# Designing an antibody Fv against Repressor protein C2

The target is Repressor protein C2: MKAKEFANKFGVSVEEMCRITELSRQGLNDIVSGKSPKPSKAKRIALHNLRDYAAICRAQDIKKANEDYENRMKMAEIFYVN

The starting Fv has a heavy chain (HC) and a light chain (LC), each numbered sequentially: VH: QVQLVQSGAEVKKPGASVKVSCKASGYDFLYHPIHWVRQAPGQRPEWMGWILPKNGNTKYSQKFQDRVNLTRDTSASTVFMELINLRFEDTAIYYCIRLTLNSPWGQGTLVTVSS VL: EIVLTQSPLSLPVTLGQPASISCRSSQDLRESDGYSYLNWFQQRPGQSPRRLIYKDGDRDSGVPDRFSGSGSGTDFTLRISRVEAEDIGVYYCMQDFELPLTFGQGTRLEIK

Predicted structure:
């Protein structure tokens, strides 16, 4: 898998993923393609940065879903009064 | 070089609010969360919350969620921590931090709550 | 939330001798990636904390190799092979396995 495909599946551009992971495009490609050496500090940091980013994205997604639910429930109330 | 530079010390009365700034440089401000931690005198540090500057998303410690607000100004590469309804036990040094490798803590902002 | 318990809370040492600080977690800090999410910080008097050990055992850049972290799961040790005068301060363990982030009580290291 190439870095661009990996980033797209994660939900960001490859440029954004390089910014999140603090890796070069080549460094990201090497890891994703299995050409990277054994565990390293850079890979651990990239992993933790991606997890942090995903955790905040998840919080936003939950908030949006709750707001959408509340709005739909409010809209449905017209069938009580009409 | 990564830097987090905070606003200066504050003296406040109980019931007031405080807003501490943290200006970031030397890294990609938008894509890395900034955490806020406080340390009361002689106490261990205590986590308050975090913010992602890209979109302003936050998560707060349950202890502080009713009184803390984290915001940012992306054009100034700055985050803000506001704590309302101050109490004597809120006297502490407040730090902004980035928890990735080689990232320093901010220098700290002493907030003193006294009558 | 996860409780971290340090021992000792006060650690007088002789210059040039080794020192060890223990941190015990109320739950396993190991993630599915095999890493234990425990960090060690040093706070010199009047300064911000500085990270010594990044998670599992890696030293931050510029941290002398006389500092090492060991342990896994729930029991962790910070070891200083030979204490120097500049090592005076308070040492904290911190977990970033889950929110809220939590710290140990601190261990005050002093030279006898």
């Amino acid at each position: 898998m190439k870095a661009k495909e990996f980033a797209n599946k994660f939900g960001v551009s490859v440029e954004e993923m390089c910014r999140i992971t603090e890796l070069s495009r080549q460094g990201l490609n090497d890891i994703v393609s299995g050409k990277s050496p054994k565990p390293s500090k850079a890979k651990r940091i990239a992993l933790h940065n991606l997890r942090d980013y995903a955790a905040i994205c998840r919080a936003q997604d939950i908030k949006k879903a709750n707001e959408d639910y509340e709005n739909r429930m409010k809209m449905a109330e017209i069938f009580y009064v009409n | 070089q990564v830097q987090l530079v905070q606003s200066g010390a504050e003296v406040k009365k109980p019931g007031a609010s405080v807003k501490v700034s943290c200006k970031a440089s030397g890294y990609d401000f938008l894509y890395h969360p900034i955490h806020w931690v406080r340390q009361a005198p002689g106490q261990r540090p205590e986590w308050m919350g975090w913010i992602l500057p890209k979109n302003g998303n936050t998560k707060y410690s349950q202890k502080f969620q009713d009184r803390v607000n984290l915001t940012r100004d992306t054009s100034a590469s700055t985050v803000f921590m506001e704590l309302i309804n101050l109490r004597f036990e809120d006297t502490a040094i407040y730090y902004c931090i980035r928890l990735t490798l080689n990232s320093p803590w901010g220098q700290g902002t002493l907030v003193t709550v006294s009558s | 939330e996860i409780v971290l318990t340090q021992s000792p809370l006060s650690l007088p040492v002789t210059l040039g001798q080794p020192a060890s600080i223990s941190c015990r977690s109320s739950q396993d800090l190991r993630e599915s990636d095999g890493y234990s999410y425990l960090n060690w910080f040093q706070q010199r008097p009047g300064q911000s904390p500085r990270r010594l050990i990044y998670k599992d055992g890696d030293r931050d850049s510029g941290v002398p190799d006389r500092f090492s972290g060991s342990g896994s799961g729930t029991d962790f040790t910070l070891r200083i092979s030979r204490v120097e005068a500049e090592d005076i301060g308070v040492y904290y363990c911190m977990q970033d396995f889950e929110l809220p982030l939590t710290f140990g009580q601190g261990t005050r290291l002093e030279i006898k």

Every structure here is computed rather than measured, so each verdict on binding is a prediction drawn from a modelled interface.

## The CDR-H1 and CDR-H2 loops and the light-chain flank

What happens when HC L52Y in CDR-H2 is paired with LC Y37D in CDR-L1?

The modelled interface improves, and this design becomes the current lead. HC Tyr52 rests against target Tyr53 and Ile56, as the leucine did, and its ring may cover that hydrophobic patch more fully. LC Asp37 gives up the tyrosine's hydrogen bonds to target His48 and Arg51. The round cannot assign the gain to either swap.

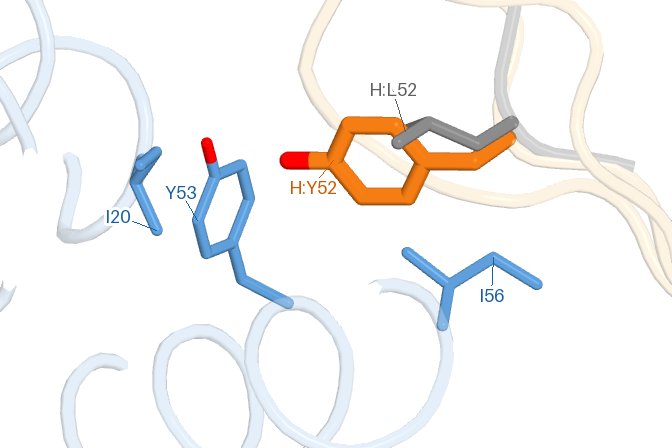
HC L52Y beside target Ile20, Tyr53 and Ile56, with the old side chain gray, the new one orange and target residues blue. Only one of the repeated predictions is pictured each time, with dashes for its possible hydrogen bonds; the text counts only contacts that most of the models share.

How do HC P33R, HC W50Y and LC Y35I fare together?

The calculation disfavors them, so the lead stands. HC Arg33 forms a salt bridge with target Asp52, but HC Tyr50 keeps only target Ile56, where tryptophan also covered Asp52 and Ala55. LC Ile35 still meets target Arg44. The new charge pair may not repay the loss of the broad indole ring.

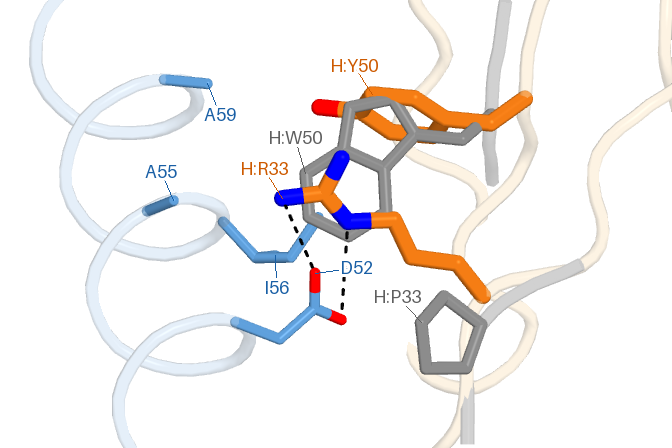
HC W50Y and HC P33R with target Asp52, Ala55, Ile56 and Ala59.

What follows from HC Y52L combined with HC N102E in CDR-H3?

The result is a predicted loss, and neither swap stays. HC Leu52 touches the same target Tyr53 and Ile56, while HC position 102 has no stable partner before or after. This suggests that the tyrosine ring matters, though the added negative charge could also contribute.

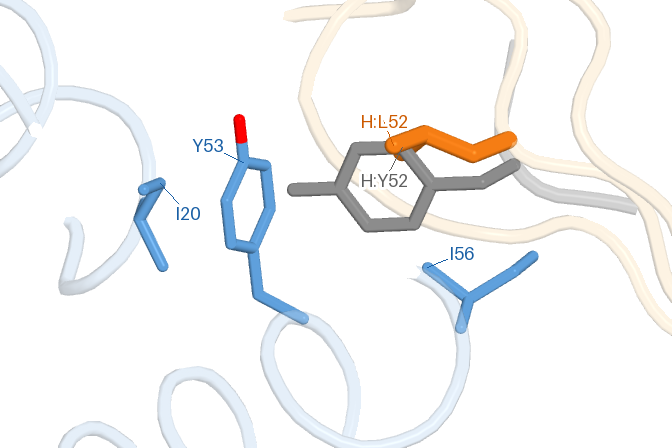
HC Y52L with target Ile20, Tyr53 and Ile56.

What is the effect of HC H32M in CDR-H1 with LC K55L in CDR-L2?

The modelled interface deteriorates, and both are dropped. HC His32 hydrogen-bonds to target Glu22, and LC Lys55 to target His48. Their replacements offer only nonpolar contact, with target Glu22 and Arg44 respectively, probably a poor trade on such polar surface.

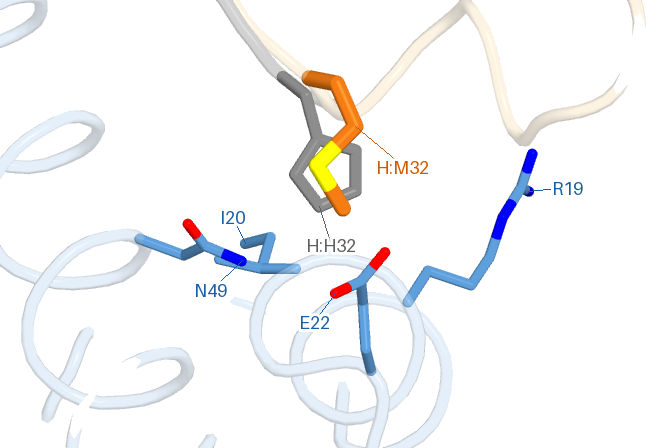
HC H32M among target Arg19, Ile20, Glu22 and Asn49.

Where do HC D28N and HC N57F take the design?

They bring a predicted loss and are set aside. Neutral HC Asn28 touches target Arg19 without the former salt bridge. HC Phe57 lies against target Ala59 and Gln60 but loses the asparagine's hydrogen bond to Gln60 and contact with Ile56. HC Trp50 also slips off target Asp52 and Ala55, so the rigid new ring may disturb its neighbors.

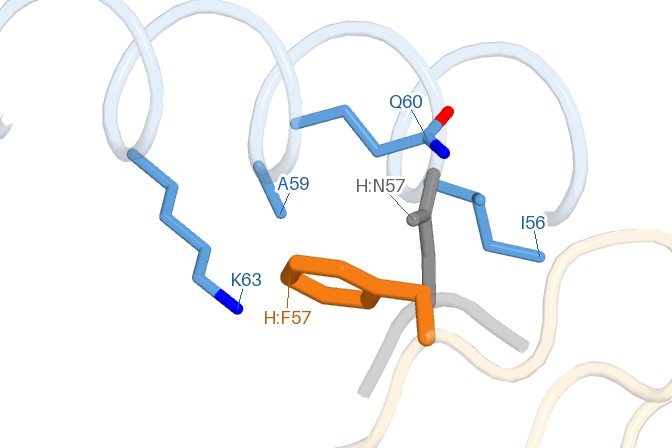
HC N57F with target Ile56, Ala59, Gln60 and Lys63.

How does the lead respond to HC Y52T plus LC Y35L?

Its modelled interface deteriorates sharply, and the pair is discarded. In the lead, HC Tyr52 covers target Tyr53 and Ile56, and LC Tyr35 meets target Arg44. The variant cannot be placed reliably on the target, so its contacts are unknown. Removing both rings may leave too little packing surface.

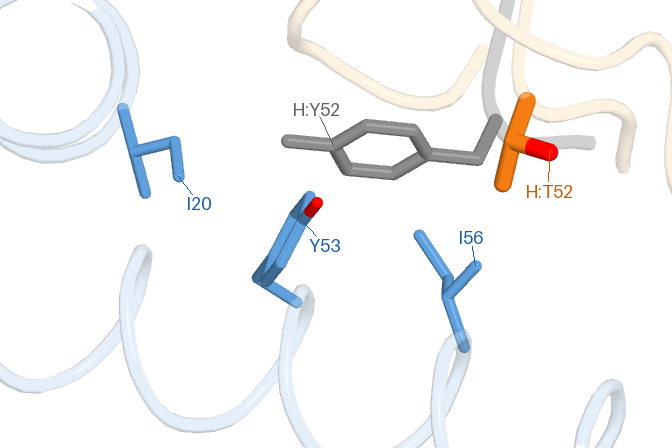
HC Y52T with target Ile20, Tyr53 and Ile56.

What comes of HC N57M with the framework swap LC Y54L?

This pair is favored by the calculation and joins the current lead. HC Met57 gives up a hydrogen bond to target Gln60 but stretches along Ile56, Ala59, Gln60 and Lys63, a helical surface that plausibly suits a flexible nonpolar chain. LC Leu54 settles against target Lys41 and Ile45, where tyrosine only grazed the surface. HC Lys54 also gains a salt bridge to target Glu16. Either swap could be responsible.

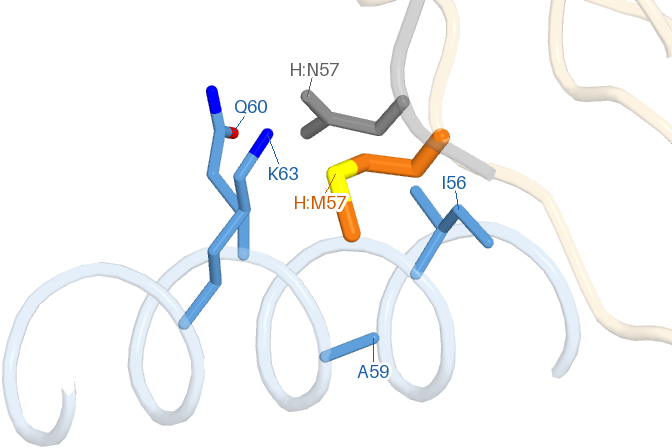
HC N57M with target Ile56, Ala59, Gln60 and Lys63.

## CDR-H3 and the surrounding loops

What do HC P33A and the CDR-H3 swap HC T100M do together?

They cause a large predicted loss, leaving the lead unchanged. HC Met100 reaches target Ile45 and Asn49, where threonine made only glancing contact, while HC Ala33 loses proline's faint touch on target Asp52. HC Tyr31, HC Trp50 and LC Leu54 all shed contacts. Proline may help shape CDR-H1, but the two effects are not separated.

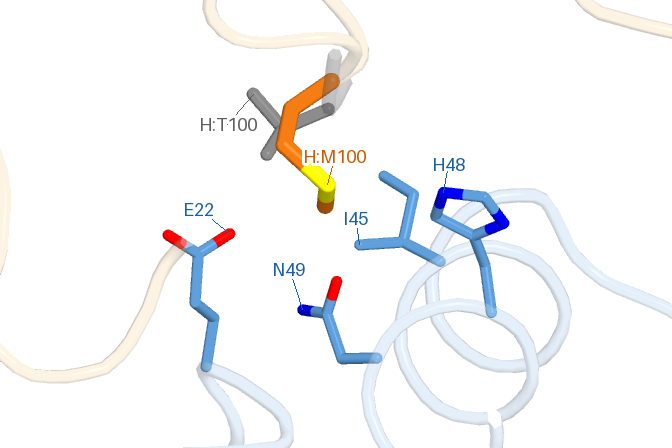
HC T100M with target Glu22, Ile45, His48 and Asn49.

How is the combination of HC Y52I, HC N55Y and LC L54E judged?

It is strongly disfavored by the calculation and goes no further. The swaps remove the ring beside target Tyr53 and Ile56, the amide bonded to target Gln60, and the leucine against target Lys41 and Ile45. No trustworthy binding arrangement emerges, so new contacts cannot explain the result.

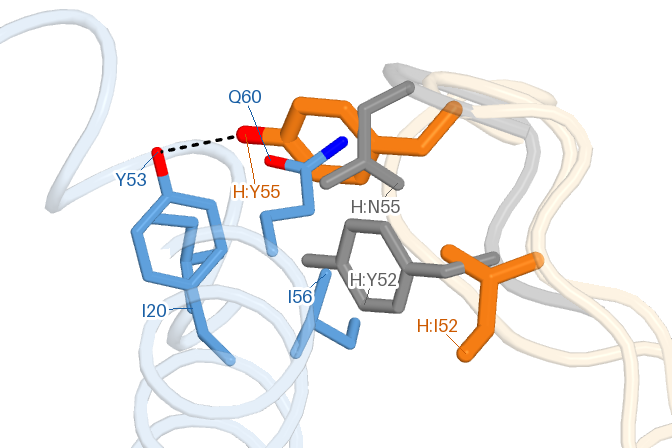
HC N55Y and HC Y52I with target Ile20, Tyr53, Ile56 and Gln60.

What if HC D28N is paired with HC N102E?

The modelled interface deteriorates, so the lead holds. HC Asn28 again lacks the salt bridge to target Arg19, and HC Glu102 finds no lasting partner. The bridge from HC Lys54 to target Glu16 also disappears. New hydrogen bonds from CDR-H3 to target Glu22 apparently do not compensate.

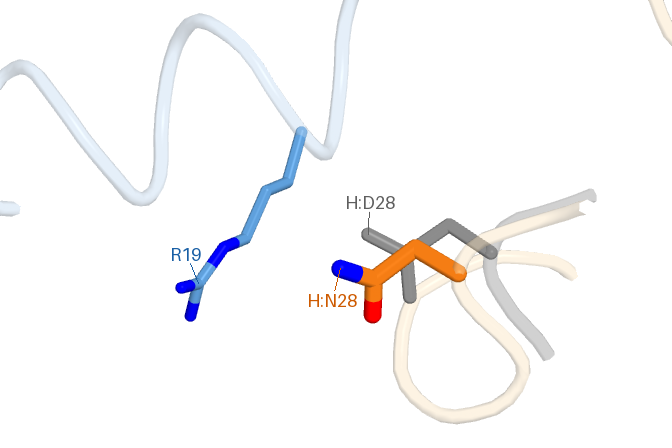
HC D28N beside target Arg19.

How do HC D28A, HC P33R and HC L101H work out?

Together they give a predicted loss and are not kept. HC Arg33 again pairs with target Asp52, but HC Ala28 cannot bridge to target Arg19, and HC His101 keeps target Ile45 while losing Lys41. Packing also thins at target Tyr53 and Ile56, hinting that arginine crowds this region.

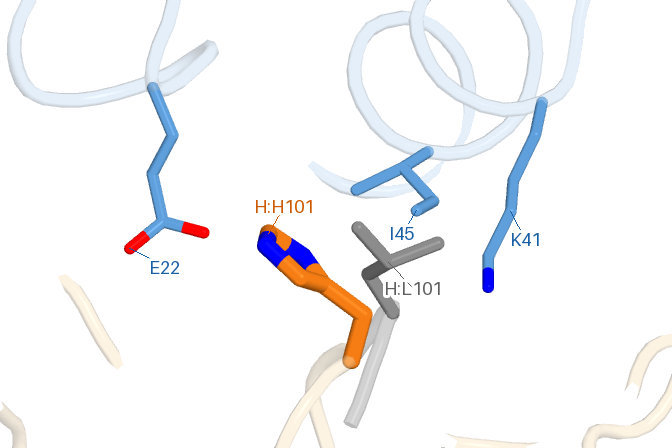
HC L101H with target Glu22, Lys41 and Ile45.

What does HC M57L do alongside LC L29A?

The calculation disfavors the pair, and the lead remains. The shorter HC Leu57 keeps target Ile56 and Gln60 but loses Ala59 and Lys63. LC position 29 has no persistent target contact in either form, although trimming it could loosen CDR-L1 from within.

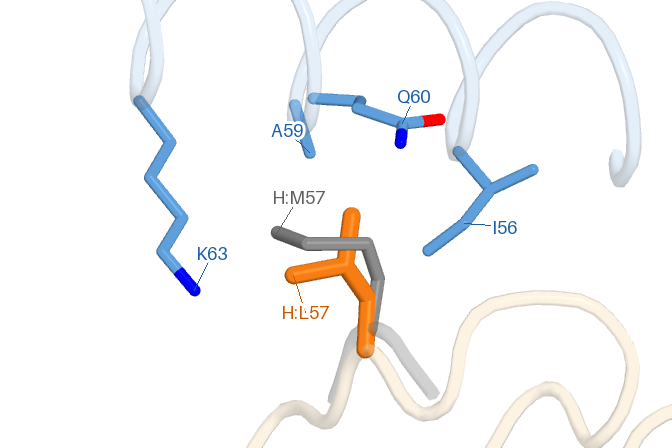
HC M57L with target Ile56, Ala59, Gln60 and Lys63.

What is predicted for HC D28A with HC Y52F?

A loss is predicted, and both are left behind. HC Phe52 preserves the contacts with target Tyr53 and Ile56, while HC Ala28 forfeits the salt bridge to target Arg19. Other CDR-H2 contacts fall away too. The missing hydroxyl, the missing charge or both could matter.

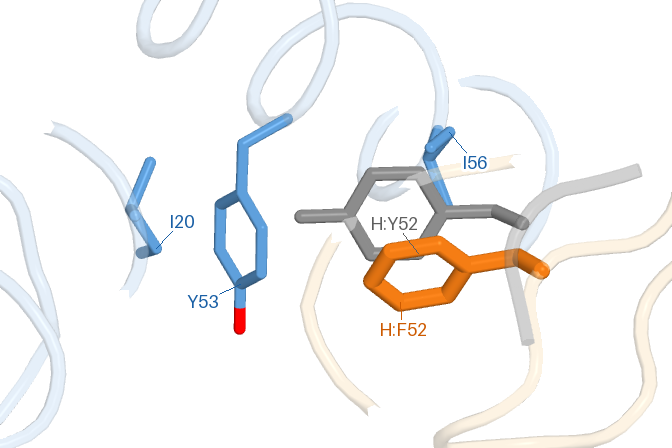
HC Y52F with target Ile20, Tyr53 and Ile56.

How does HC D28S fare with LC F97R in CDR-L3?

The modelled interface is essentially unchanged, and the current lead is retained. HC Ser28 touches target Arg19 without a salt bridge, and LC position 97 makes no stable contact either way. That bridge therefore seems dispensable here, which cautions against blaming it alone for the earlier losses.

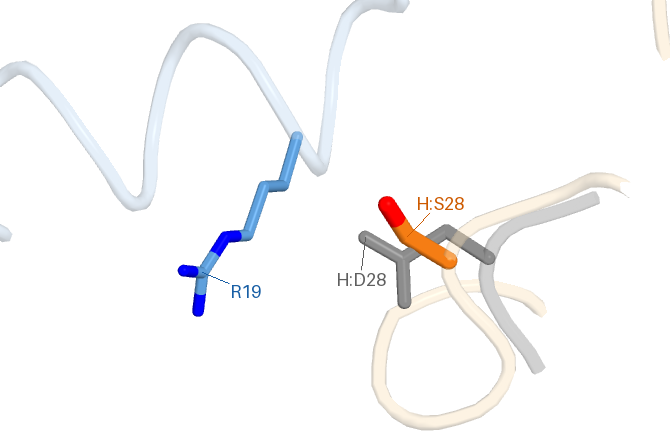
HC D28S beside target Arg19.

## The light-chain loops and their heavy-chain neighbors

What results from HC R98M in CDR-H3 with LC Y35L?

The swaps are disfavored by the calculation and dropped. Uncharged HC Met98 cannot replace arginine's salt bridge to target Glu22. LC Leu35 stays on target Arg44 but no longer reaches Pro39. Both changes are plausible costs.

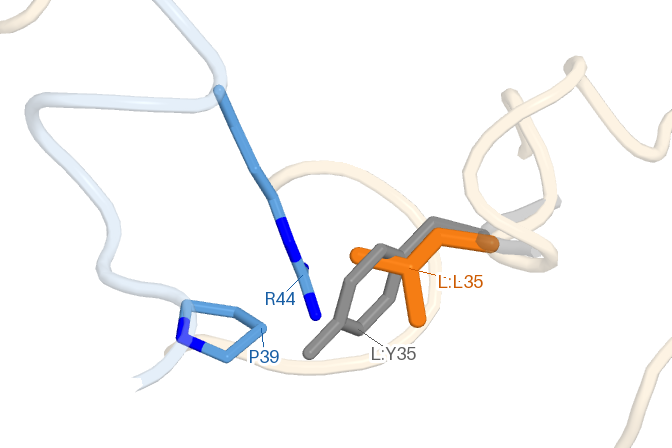
LC Y35L with target Pro39 and Arg44.

And if HC R98M comes with LC D56Y in CDR-L2?

This too is a predicted loss, so the lead stays. LC Tyr56 lies against target Arg44, which aspartate only brushed, but LC Leu54 loses target Lys41 and Ile45. The bridge to target Glu22 is missing in both rounds with HC Met98, making it a likely shared cause.

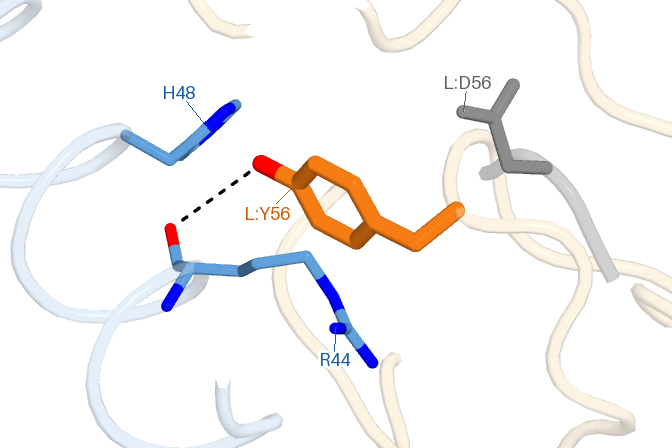
LC D56Y with target Arg44 and His48.

What happens when HC M57L, HC T100M and LC P100F are combined?

The modelled interface improves, and all three enter the current lead. HC Leu57 covers target Ile56, Ala59 and Gln60, giving up Lys63, and HC Met100 makes fuller contact with target Ile45 than threonine did. LC Phe100, like the proline, has no stable target contact, so any effect is probably indirect. Both HC swaps appeared earlier in disfavored designs, which suggests that the accompanying swaps matter.

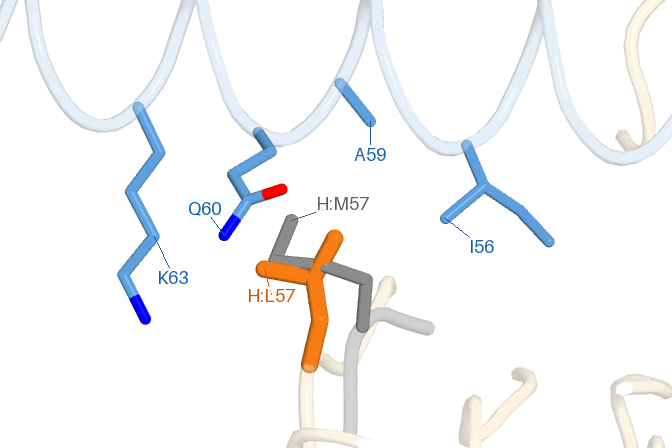
HC M57L with target Ile56, Ala59, Gln60 and Lys63.

How does the design respond to LC D33Y with LC L54Y?

It shows a predicted gain, and both swaps are kept. LC Tyr33 trades a salt bridge with target Arg51 for packing against Leu47 and Arg51, whose nonpolar surfaces can suit a ring. The restored LC Tyr54 rests on target His48, which leucine by now scarcely reached. LC Tyr35 also gains that histidine, and HC His32 hydrogen-bonds to target Asn49. Broader aromatic coverage may explain the joint result.

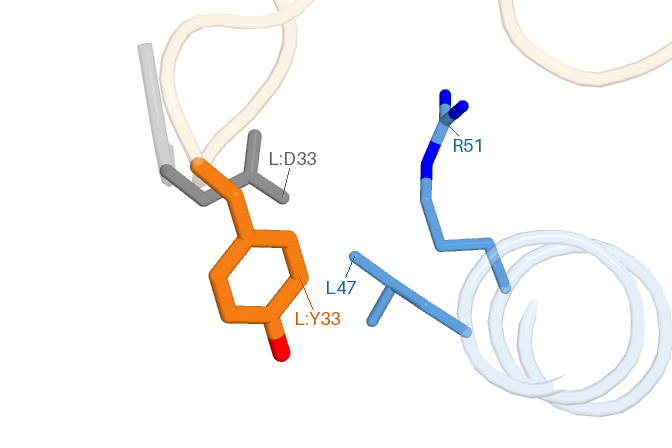
LC D33Y with target Leu47 and Arg51.

## The whole interface

The best design, a large predicted gain over the start, carries HC L52Y, N57L and T100M with LC D33Y, Y37D and P100F. Its interface is modelled with confidence, and LC Asp37 now forms a salt bridge with target Arg51.

Its sequence is: VH: QVQLVQSGAEVKKPGASVKVSCKASGYDFLYHPIHWVRQAPGQRPEWMGWIYPKNGLTKYSQKFQDRVNLTRDTSASTVFMELINLRFEDTAIYYCIRLMLNSPWGQGTLVTVSS VL: EIVLTQSPLSLPVTLGQPASISCRSSQDLRESYGYSDLNWFQQRPGQSPRRLIYKDGDRDSGVPDRFSGSGSGTDFTLRISRVEAEDIGVYYCMQDFELFLTFGQGTRLEIK

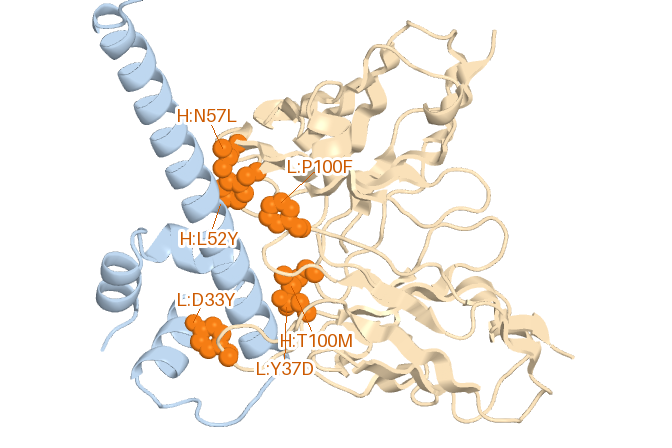
The final complex, with the target pale blue, the binder pale orange and side chains that differ from the start as orange spheres.

Because swaps always came in groups, preferences at single positions are inferences. Along target Tyr53, Ile56 and Ala59, the predictions favor hydrophobic coverage: tryptophan at HC 50, tyrosine at HC 52, and leucine or methionine at HC 57. They favor nonpolar HC Met100 and Leu101 over target Ile45, and tyrosines at LC 33, 35 and 54 around target Arg44, Leu47, His48 and Arg51.

Around that packing, the favored design matches polar groups. HC Arg98 pairs with target Glu22, HC Lys54 with target Glu16, and HC His32 with target Asn49, while LC acids meet target Arg44 and Arg51. HC Asp28 pairs with target Arg19, though serine appears tolerable there.

The predictions disfavor combinations that strip the rings from HC 52 or LC 35, shrink HC Trp50, replace HC Pro33, or put methionine in place of HC His32 or Arg98. They do not reward a new salt bridge to target Asp52 when the surrounding packing is lost.